# Substitutions in a nanobody directed at a winged helix-turn-helix regulator

The target was a bacterial winged helix-turn-helix transcriptional regulator: MEAVLKAIAAPRRRQILALVRDGELSAGEIAEHFDVTRPAVSQHLTVLKEAGLVSERRNGTRRLYRARPEGLGELKAFFEEFWDERLDALKREAEREERAKRGSSRAGN

The starting binder was a nanobody (VHH) of 115 residues: QLQLVESGGGLVQAGGSMRLSCAASRNIDDYWMGWHRQAPGKQRELVAKIIVKKIEYADSVKGRFTISRDNTKNTVYLQMNSLKVEDTAVYYCAAEDPFGLLTYWGQGTQVTVSS

A model of the two together, with the target as the first chain:
């Protein structure tokens, strides 16, 4: 999980993930969408691949990248677990106030 | 929370032009930004979407509509030319986060094309 969080901390790597979420692109095709070199894109792809967020498929001499559905699912599950912990903390505070007062706080998208 | 506010809709004659704007409350550089439309009694449909320099259009608007963005203003535009009565709909701005977790929607703006 630490590697995943570090990988998505960079805005460029988030943009790359968005580009390849619904389809495959080569590093050259990805570089065309940014004013940067192909080697710079390849470095980002290496970080994303090592974090398990993209997969590489070889088609002859071309390497095609796409977001790994399992990796995105794991990221989504992490965020959902984090939200559940916040909900539990909110519930505990409400219950403490109820007992203290005899008596009776949502958020985030 | 990302908030999206559309503007620029209204009444226009067939063959005319109109530009819609969508102002975002935060940076949108890593979002798929787009326009969808919903005609009465129809399902909401994608019109155009953009991320960085990648653009996709629905076949029905290709060559007539142009999506663009101004990242310094966190704003996305839809230039609509050669408007047809069939283009009459409520147009919604949408922002999809890079991970596919959430889609944010504007309140919509009415576009009415009269013959």
């Amino acid at each position: 999980m630490e590697a995943v969080l570090k990988a998505i901390a960079a805005p460029r790597r988030r943009q790359i993930l968005a580009l390849v979420r619904d389809g495959e692109l080569s590093a050259g095709e990805i570089a065309e969408h940014f004013d940067v070199t192909r080697p710079a894109v390849s470095q980002h792809l290496t970080v994303l691949k090592e974090a398990g967020l993209v997969s590489e498929r070889r088609n002859g001499t071309r390497r095609l990248y796409r977001a790994r559905p399992e990796g995105l699912g794991e990221l989504k599950a992490f965020f959902e677990e984090f939200w559940d912990e916040r909900l539990d903390a909110l519930k505990r505070e409400a219950e403490r106030e109820e007992r203290a007062k005899r008596g009776s706080s949502r958020a985030g998208n | 929370q990302l908030q999206l506010v559309e503007s620029g809709g209204g009444l226009v004659q067939a063959g005319g032009s109109m530009r819609l704007s969508c102002a975002a409350s935060r940076n949108i550089d890593d979002y798929w930004m787009g326009w969808h439309r919903q005609a009465p009694g129809k399902q909401r449909e994608l019109v155009a979407k953009i991320i960085v320099k990648k653009i996709e259009y629905a076949d029905s608007v290709k060559g007539r509509f142009t999506i663009s963005r101004d990242n310094t203003k966190n704003t996305v535009y839809l230039q609509m030319n050669s408007l047809k009565v069939e283009d009459t709909a409520v147009y919604y701005c949408a922002a999809e986060d890079p991970f596919g977790l959430l889609t944010y929607w504007g309140q919509g703006t009415q576009v009415t094309v009269s013959s």

The site was largely helical. Binder CDR1 lay against target Arg14, Gln15 and Ala18, and CDR2 against Gln15, Leu19 and the stretch from His33 to Asp35. CDR3 reached target Arg21 and a mostly nonpolar patch that included Ile8, Leu17, Leu75 and Phe79. Both chains are numbered sequentially, without an antibody scheme.

All structures and binding outcomes described here were predicted, and none was measured. Each variant was made from and compared with the reference, the best design up to that point, beginning with the starting binder.

## D97F

Binder Asp97, in CDR3, formed a backbone hydrogen bond to target Arg21. The prediction for D97F was much poorer binding. No reliable pose emerged. Since the original contact used the backbone, the aspartate side chain may have mattered indirectly, by shaping the loop.

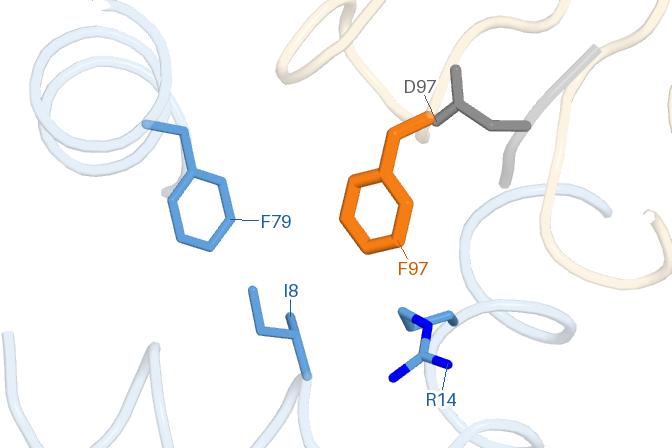
D97F is shown with the old side chain in gray, the new one in orange, and target Ile8, Arg14 and Phe79 in blue. Dashes in these pictures mark polar contacts in a single prediction; some don't hold up in repeat predictions, and the text doesn't count them.

## W32Y/Y104N

Binder Trp32, in CDR1, hydrogen-bonded to the backbone of target Ala18, while Tyr104 in CDR3 had no consistent target contact. The computed effect of W32Y/Y104N on binding was unfavorable. Tyr32 rested against target Ala18 and Arg21 without the hydrogen bond, a plausible cost, although Y104N may also have contributed.

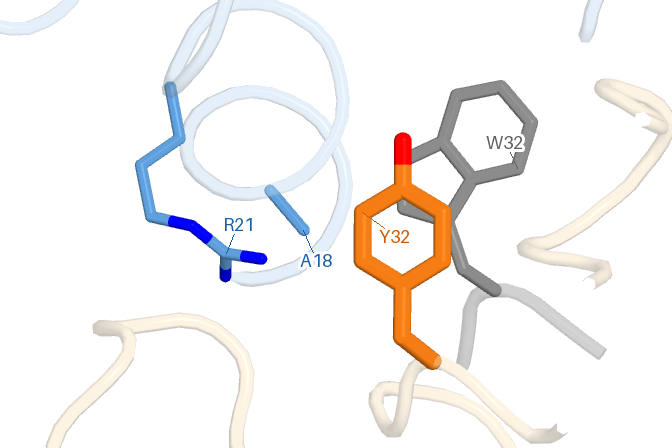
W32Y is shown beside target Ala18 and Arg21.

## V52Y/L101I

Binder Val52, in CDR2, touched target Gln15 and Phe34, and Leu101 in CDR3 lay against target Lys76 and Phe79. According to the prediction, V52Y/L101I bound worse than the reference. Tyr52 added contacts with target Leu19 and His33, but Ile101 lost Phe79. The pose shifted, breaking the salt bridge from binder Asp30 to target Arg14 and bringing binder Lys49 near the like charge of target Arg21. Either the bulky ring or the altered branching could have displaced the binder.

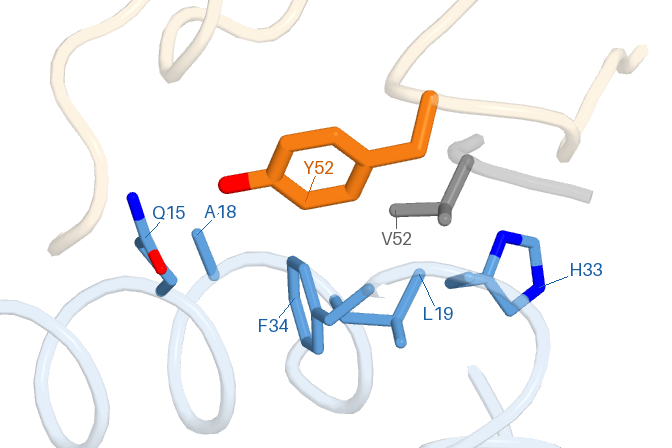
V52Y is shown among target Gln15, Ala18, Leu19, His33 and Phe34.

## W32Y/Y104D

This variant again replaced binder Trp32, the partner of target Ala18, and put aspartate at the noncontacting position 104. The predicted outcome of W32Y/Y104D for engagement of the target was a large loss. The binder could not be placed with confidence. Only residue 104 distinguished it from W32Y/Y104N, suggesting an added penalty for negative charge there, which the contacts did not explain.

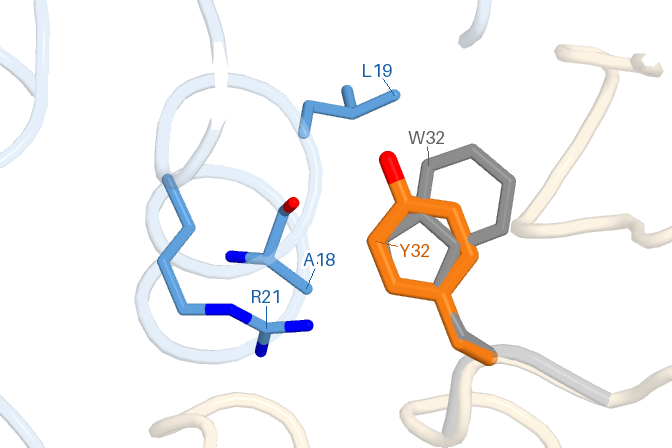
W32Y is overlaid on the reference pose near target Ala18, Leu19 and Arg21.

## V52S

Serine replaced binder Val52, which had contacted target Gln15 and Phe34. With V52S present, the binder's hold was expected to loosen greatly. The model settled on no dependable arrangement. A hydroxyl may have been poorly accommodated beside target Phe34, where it could lose water without gaining a partner.

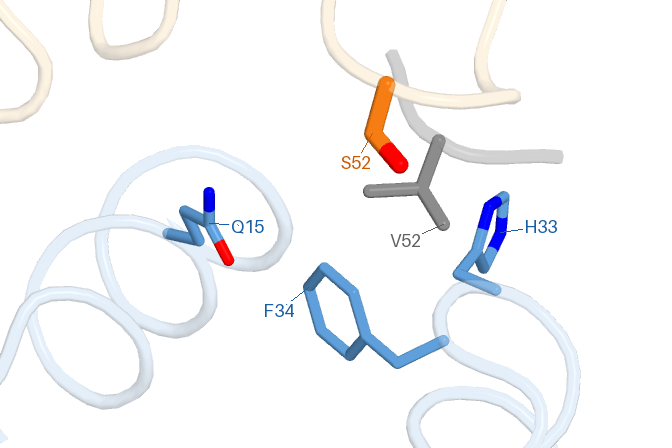
V52S is shown with target Gln15, His33 and Phe34.

## I51L

Binder Ile51, in CDR2, only grazed target Gln15, Ala18 and Leu19. With I51L, the modelled complex seemed more tightly bound. Leu51 packed against target Ala18 and Leu19, probably because moving the branch point outward fitted the same nonpolar volume more closely to the helix. This variant became the reference.

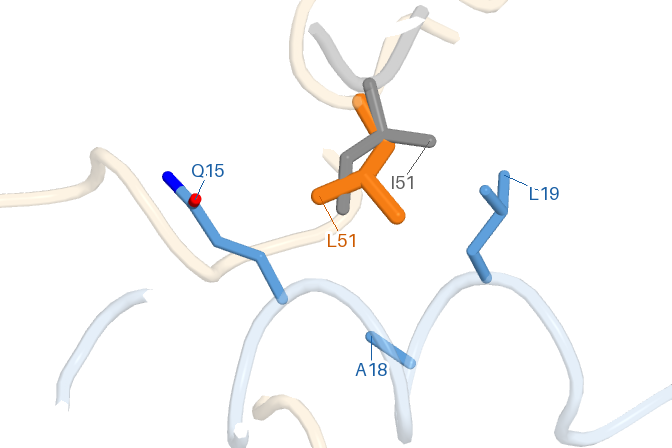
I51L is shown beside target Gln15, Ala18 and Leu19.

## L101G

Glycine removed the side chain of binder Leu101, which had rested on target Lys76 and Phe79. The prediction for L101G came down to far poorer binding. No credible pose was obtained, consistent with a need for nonpolar bulk here, though glycine may also have made CDR3 too flexible.

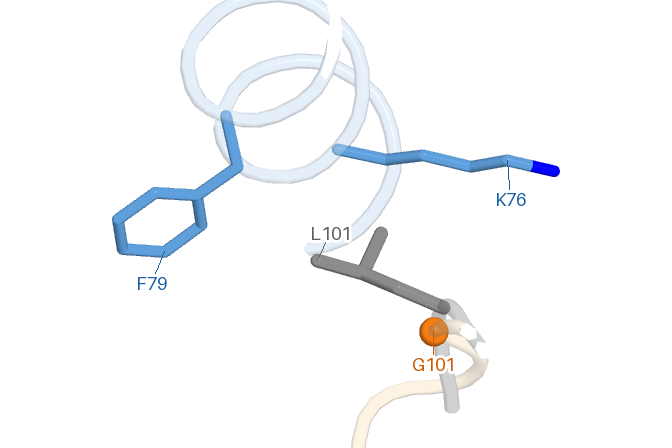
L101G is overlaid on the reference pose with target Lys76 and Phe79.

## D30W/W32L

In CDR1, binder Asp30 touched target Gln15 and formed a salt bridge with Arg14, while Trp32 bonded to the target's Ala18 backbone. The computed effect of D30W/W32L was strongly unfavorable. The binding geometry was left uncertain. Tryptophan cannot supply the charge, nor leucine the side-chain hydrogen bond, so either loss could have been responsible.

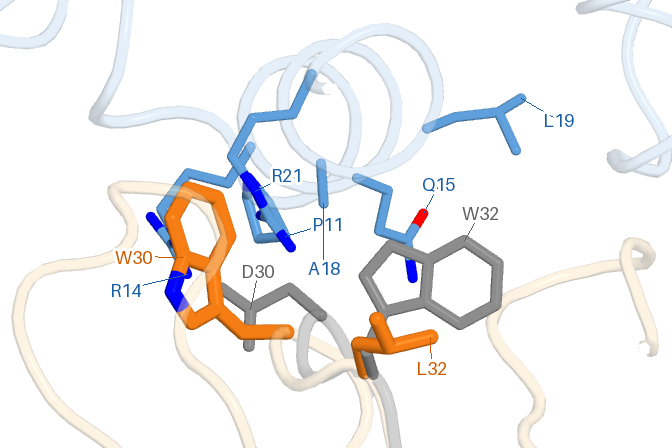
D30W/W32L is overlaid on the reference pose near target Pro11, Arg14, Gln15 and Ala18.

## D30E/L101F

This variant lengthened binder Asp30, the partner of target Arg14, and enlarged binder Leu101, beside target Lys76 and Phe79. D30E/L101F was predicted to bind better than the reference. Glu30 kept the salt bridge and touched target Pro11 and Gln15. Phe101 retained the leucine's contacts and added target Leu72 and Leu75. Binder Phe99 also reached Leu72, although binder Val52 left target Gln15. Fuller coverage of the nonpolar patch was a likely benefit, but neither substitution was tested alone. Both were carried forward.

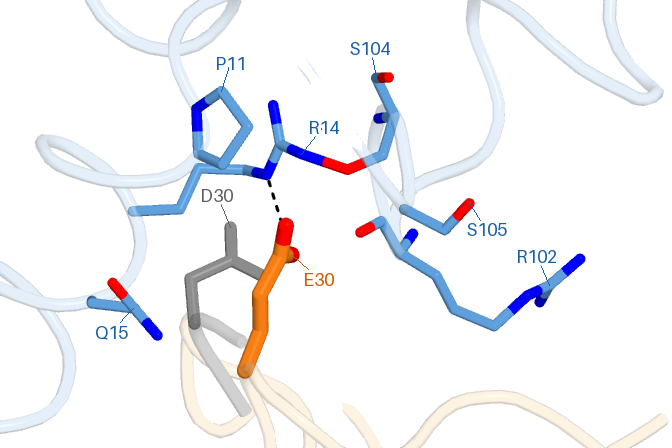
D30E is shown with target residues including Pro11, Arg14 and Gln15.

## K54T/F99D

Binder Lys54, in CDR2, lay along target Leu19 and His33, and Phe99 in CDR3 contacted target Ile8, Arg14, Leu17, Leu72 and Leu75. The modelled outcome of K54T/F99D was a large loss of engagement. No trustworthy pose remained. Burying a carboxylate among nonpolar residues would be costly, although the share due to K54T was unresolved.

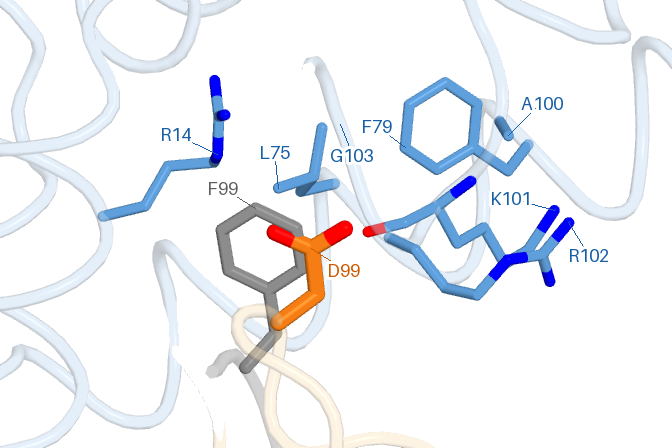
F99D is overlaid on the reference pose near target Arg14, Leu75 and Phe79.

## D29P/K54L

Binder Asp29, in CDR1, made a backbone hydrogen bond to target Gln15, and binder Lys54 touched target Leu19 and His33. Given D29P/K54L, the binder's hold was expected to weaken sharply. Leu54 kept both contacts, and binder Lys49 gained a salt bridge with target Asp22, but Pro29 only brushed Gln15. Proline restricts the backbone and lacks an amide hydrogen, which may explain the lost bond; removing the lysine's charge could also have mattered.

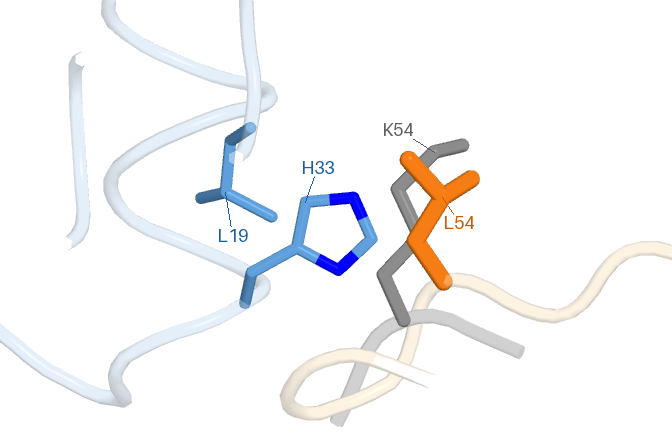
K54L is shown against target Leu19 and His33.

## V52L/F99S

Binder Val52 now touched only target Phe34, while Phe99 occupied the nonpolar patch. With V52L/F99S, the predicted complex seemed much more loosely bound. Leu52 added target Gln15, Leu19 and His33, whereas Ser99 scarcely reached target Arg21 and Leu72. Binder Lys49 paired with target Asp22 but also approached Arg21. Loss of the aromatic ring was a plausible cause, though crowding at position 52 could not be excluded.

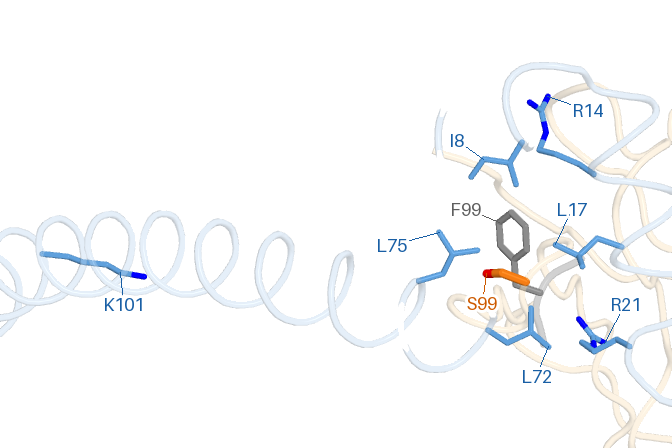
F99S is shown among target Ile8, Arg14, Leu17, Arg21, Leu72 and Leu75.

## W32Y

Here binder Trp32, which both packed against target Ala18 and bonded to its backbone, was replaced alone. The prediction for W32Y was poorer binding. Tyr32 made only glancing contact with target Ala18 and Arg21, and binder Phe99 lost target Leu72. Tyrosine apparently could not reproduce the reach and hydrogen-bond geometry of the indole.

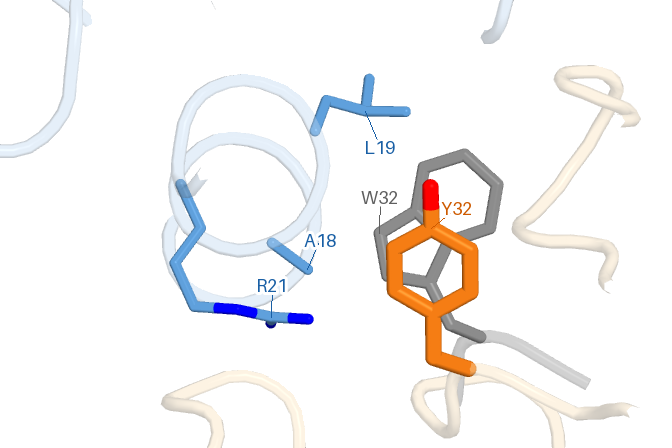
W32Y is shown with target Ala18, Leu19 and Arg21.

## E30R/F99W

Binder Glu30 paired with target Arg14, and binder Phe99 lay between that arginine and the nonpolar patch. The computed effect of E30R/F99W on binding was highly unfavorable. The complex had no well-defined pose. Arginine would be expected to repel Arg14, and tryptophan may have overfilled the patch, but the two effects were not separated.

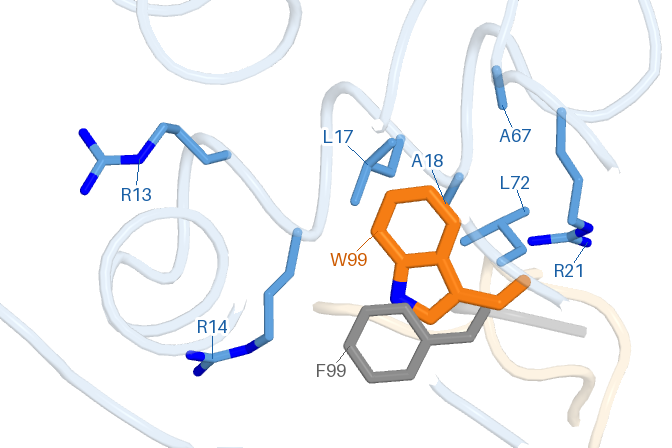
F99W is overlaid on the reference pose near target Arg14, Leu17, Ala18, Arg21 and Leu72.

## F101Y

Binder Phe101 contacted target Leu72, Leu75, Lys76 and Phe79. According to the prediction, F101Y bound less well than the reference. Tyr101 hydrogen-bonded to the backbone of target Leu72 and Lys76 but no longer packed against Leu72 or Leu75, and binder Phe99 also lost Leu72. The new polar bonds apparently did not repay the lost nonpolar contact.

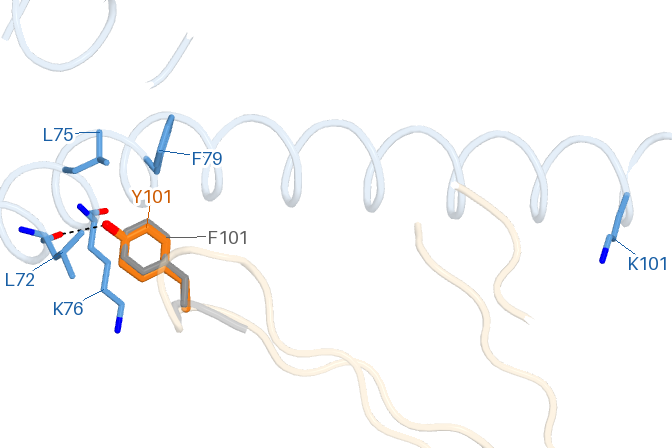
F101Y is shown against target Leu72, Leu75, Lys76 and Phe79.

## V52G/E56D

In CDR2, binder Val52 touched target Phe34, and binder Glu56 had no persistent target contact. The predicted outcome of V52G/E56D for engagement was an improvement. Gly52 only skimmed target His33 and Phe34, and Asp56 still had no steady partner, but binder Lys53 gained a backbone-to-backbone hydrogen bond with target His33. Glycine may have allowed a loop conformation unavailable to serine or larger residues, although E56D could have contributed. Both substitutions entered the reference.

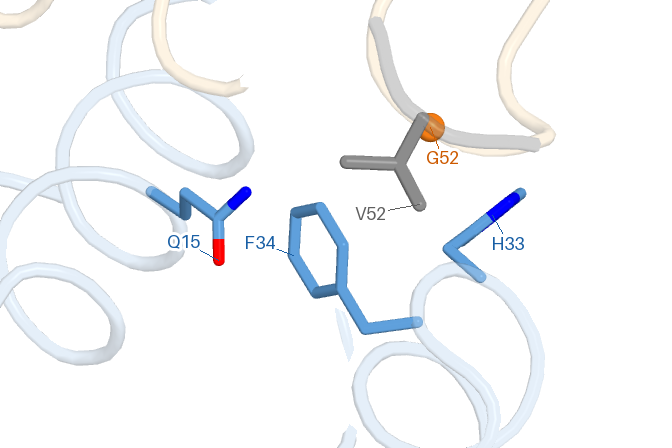
V52G is shown beside target Gln15, His33 and Phe34.

## G52P/K54R

Binder Gly52 lay lightly against target His33 and Phe34, while binder Lys54 touched target Leu19 and His33 and made a backbone hydrogen bond to the latter. With G52P/K54R present, the hold on the target was expected to loosen markedly. No convincing placement was found. Proline may have prevented the conformation that glycine allowed, with an unknown contribution from the larger arginine.

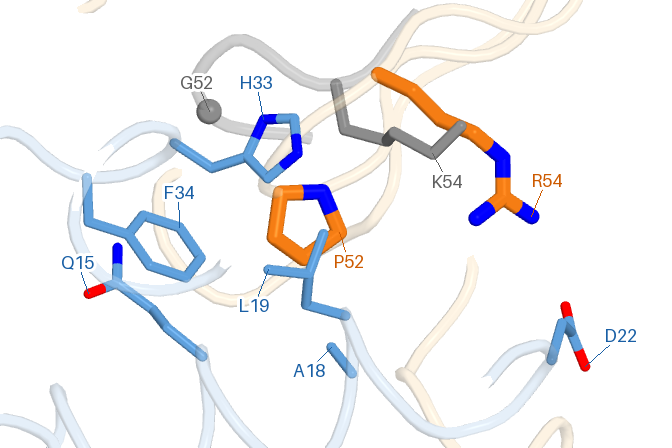
G52P/K54R is overlaid on the reference pose near target Leu19, Asp22, His33 and Phe34.

## G52M/F101Y

This variant replaced binder Gly52, near target His33 and Phe34, and binder Phe101, on target Leu72, Leu75, Lys76 and Phe79. With G52M/F101Y, the modelled complex seemed far more loosely bound. Met52 touched Phe34, and Tyr101 again traded packing for backbone hydrogen bonds. Binder Trp32 and Phe99 lost their packing on target Ala18 and Leu72, respectively. The loss exceeded that of F101Y in the earlier reference, suggesting a further cost from methionine.

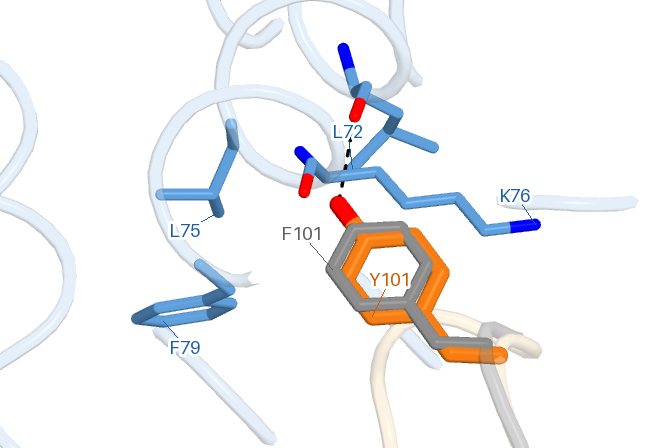
F101Y is shown with target Leu72, Leu75, Lys76 and Phe79.

## The resulting design and its interface

The best design carried D30E/I51L/V52G/E56D/L101F: QLQLVESGGGLVQAGGSMRLSCAASRNIDEYWMGWHRQAPGKQRELVAKILGKKIDYADSVKGRFTISRDNTKNTVYLQMNSLKVEDTAVYYCAAEDPFGFLTYWGQGTQVTVSS

It was predicted to bind far better than the starting binder, with moderate confidence in the modelled interface.

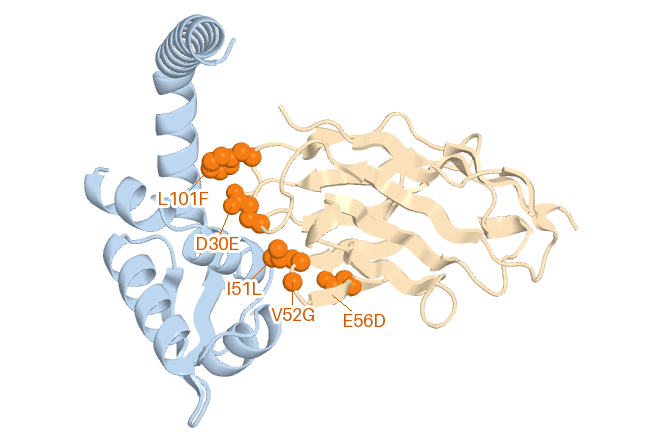
The whole complex is shown with the target in pale blue, the binder in pale orange, and side chains that differ from the start as orange spheres.

The predictions favored phenylalanine at binder positions 99 and 101, together covering target Ile8, Leu17, Leu72, Leu75 and Phe79. In CDR1 they favored an acid at 30 facing target Arg14, tryptophan at 32 for target Ala18, and a backbone at 29 free to bond to target Gln15. In CDR2 they favored leucine at 51 against target Ala18, Leu19 and Phe34, and glycine at 52, tested only alongside Asp56, with the adjoining backbone bonded to target His33. Salt bridges from binder Lys49, Lys53 and Glu96 to target Asp22, Asp35 and Arg21, respectively, complemented this packing, as did binder Pro98 against target Arg14 and Arg21.

Among single substitutions in the binder, the predictions disfavored tyrosine at 32 or 101, serine at 52, phenylalanine at 97 and glycine at 101. Paired substitutions argued less directly against proline at 29 or 52, loss of the acid at 30, bulk at 52, and polar or oversized residues at 99. Overall, the predictions favored close nonpolar fit bordered by complementary charges, and added contacts did not help when they displaced that fit.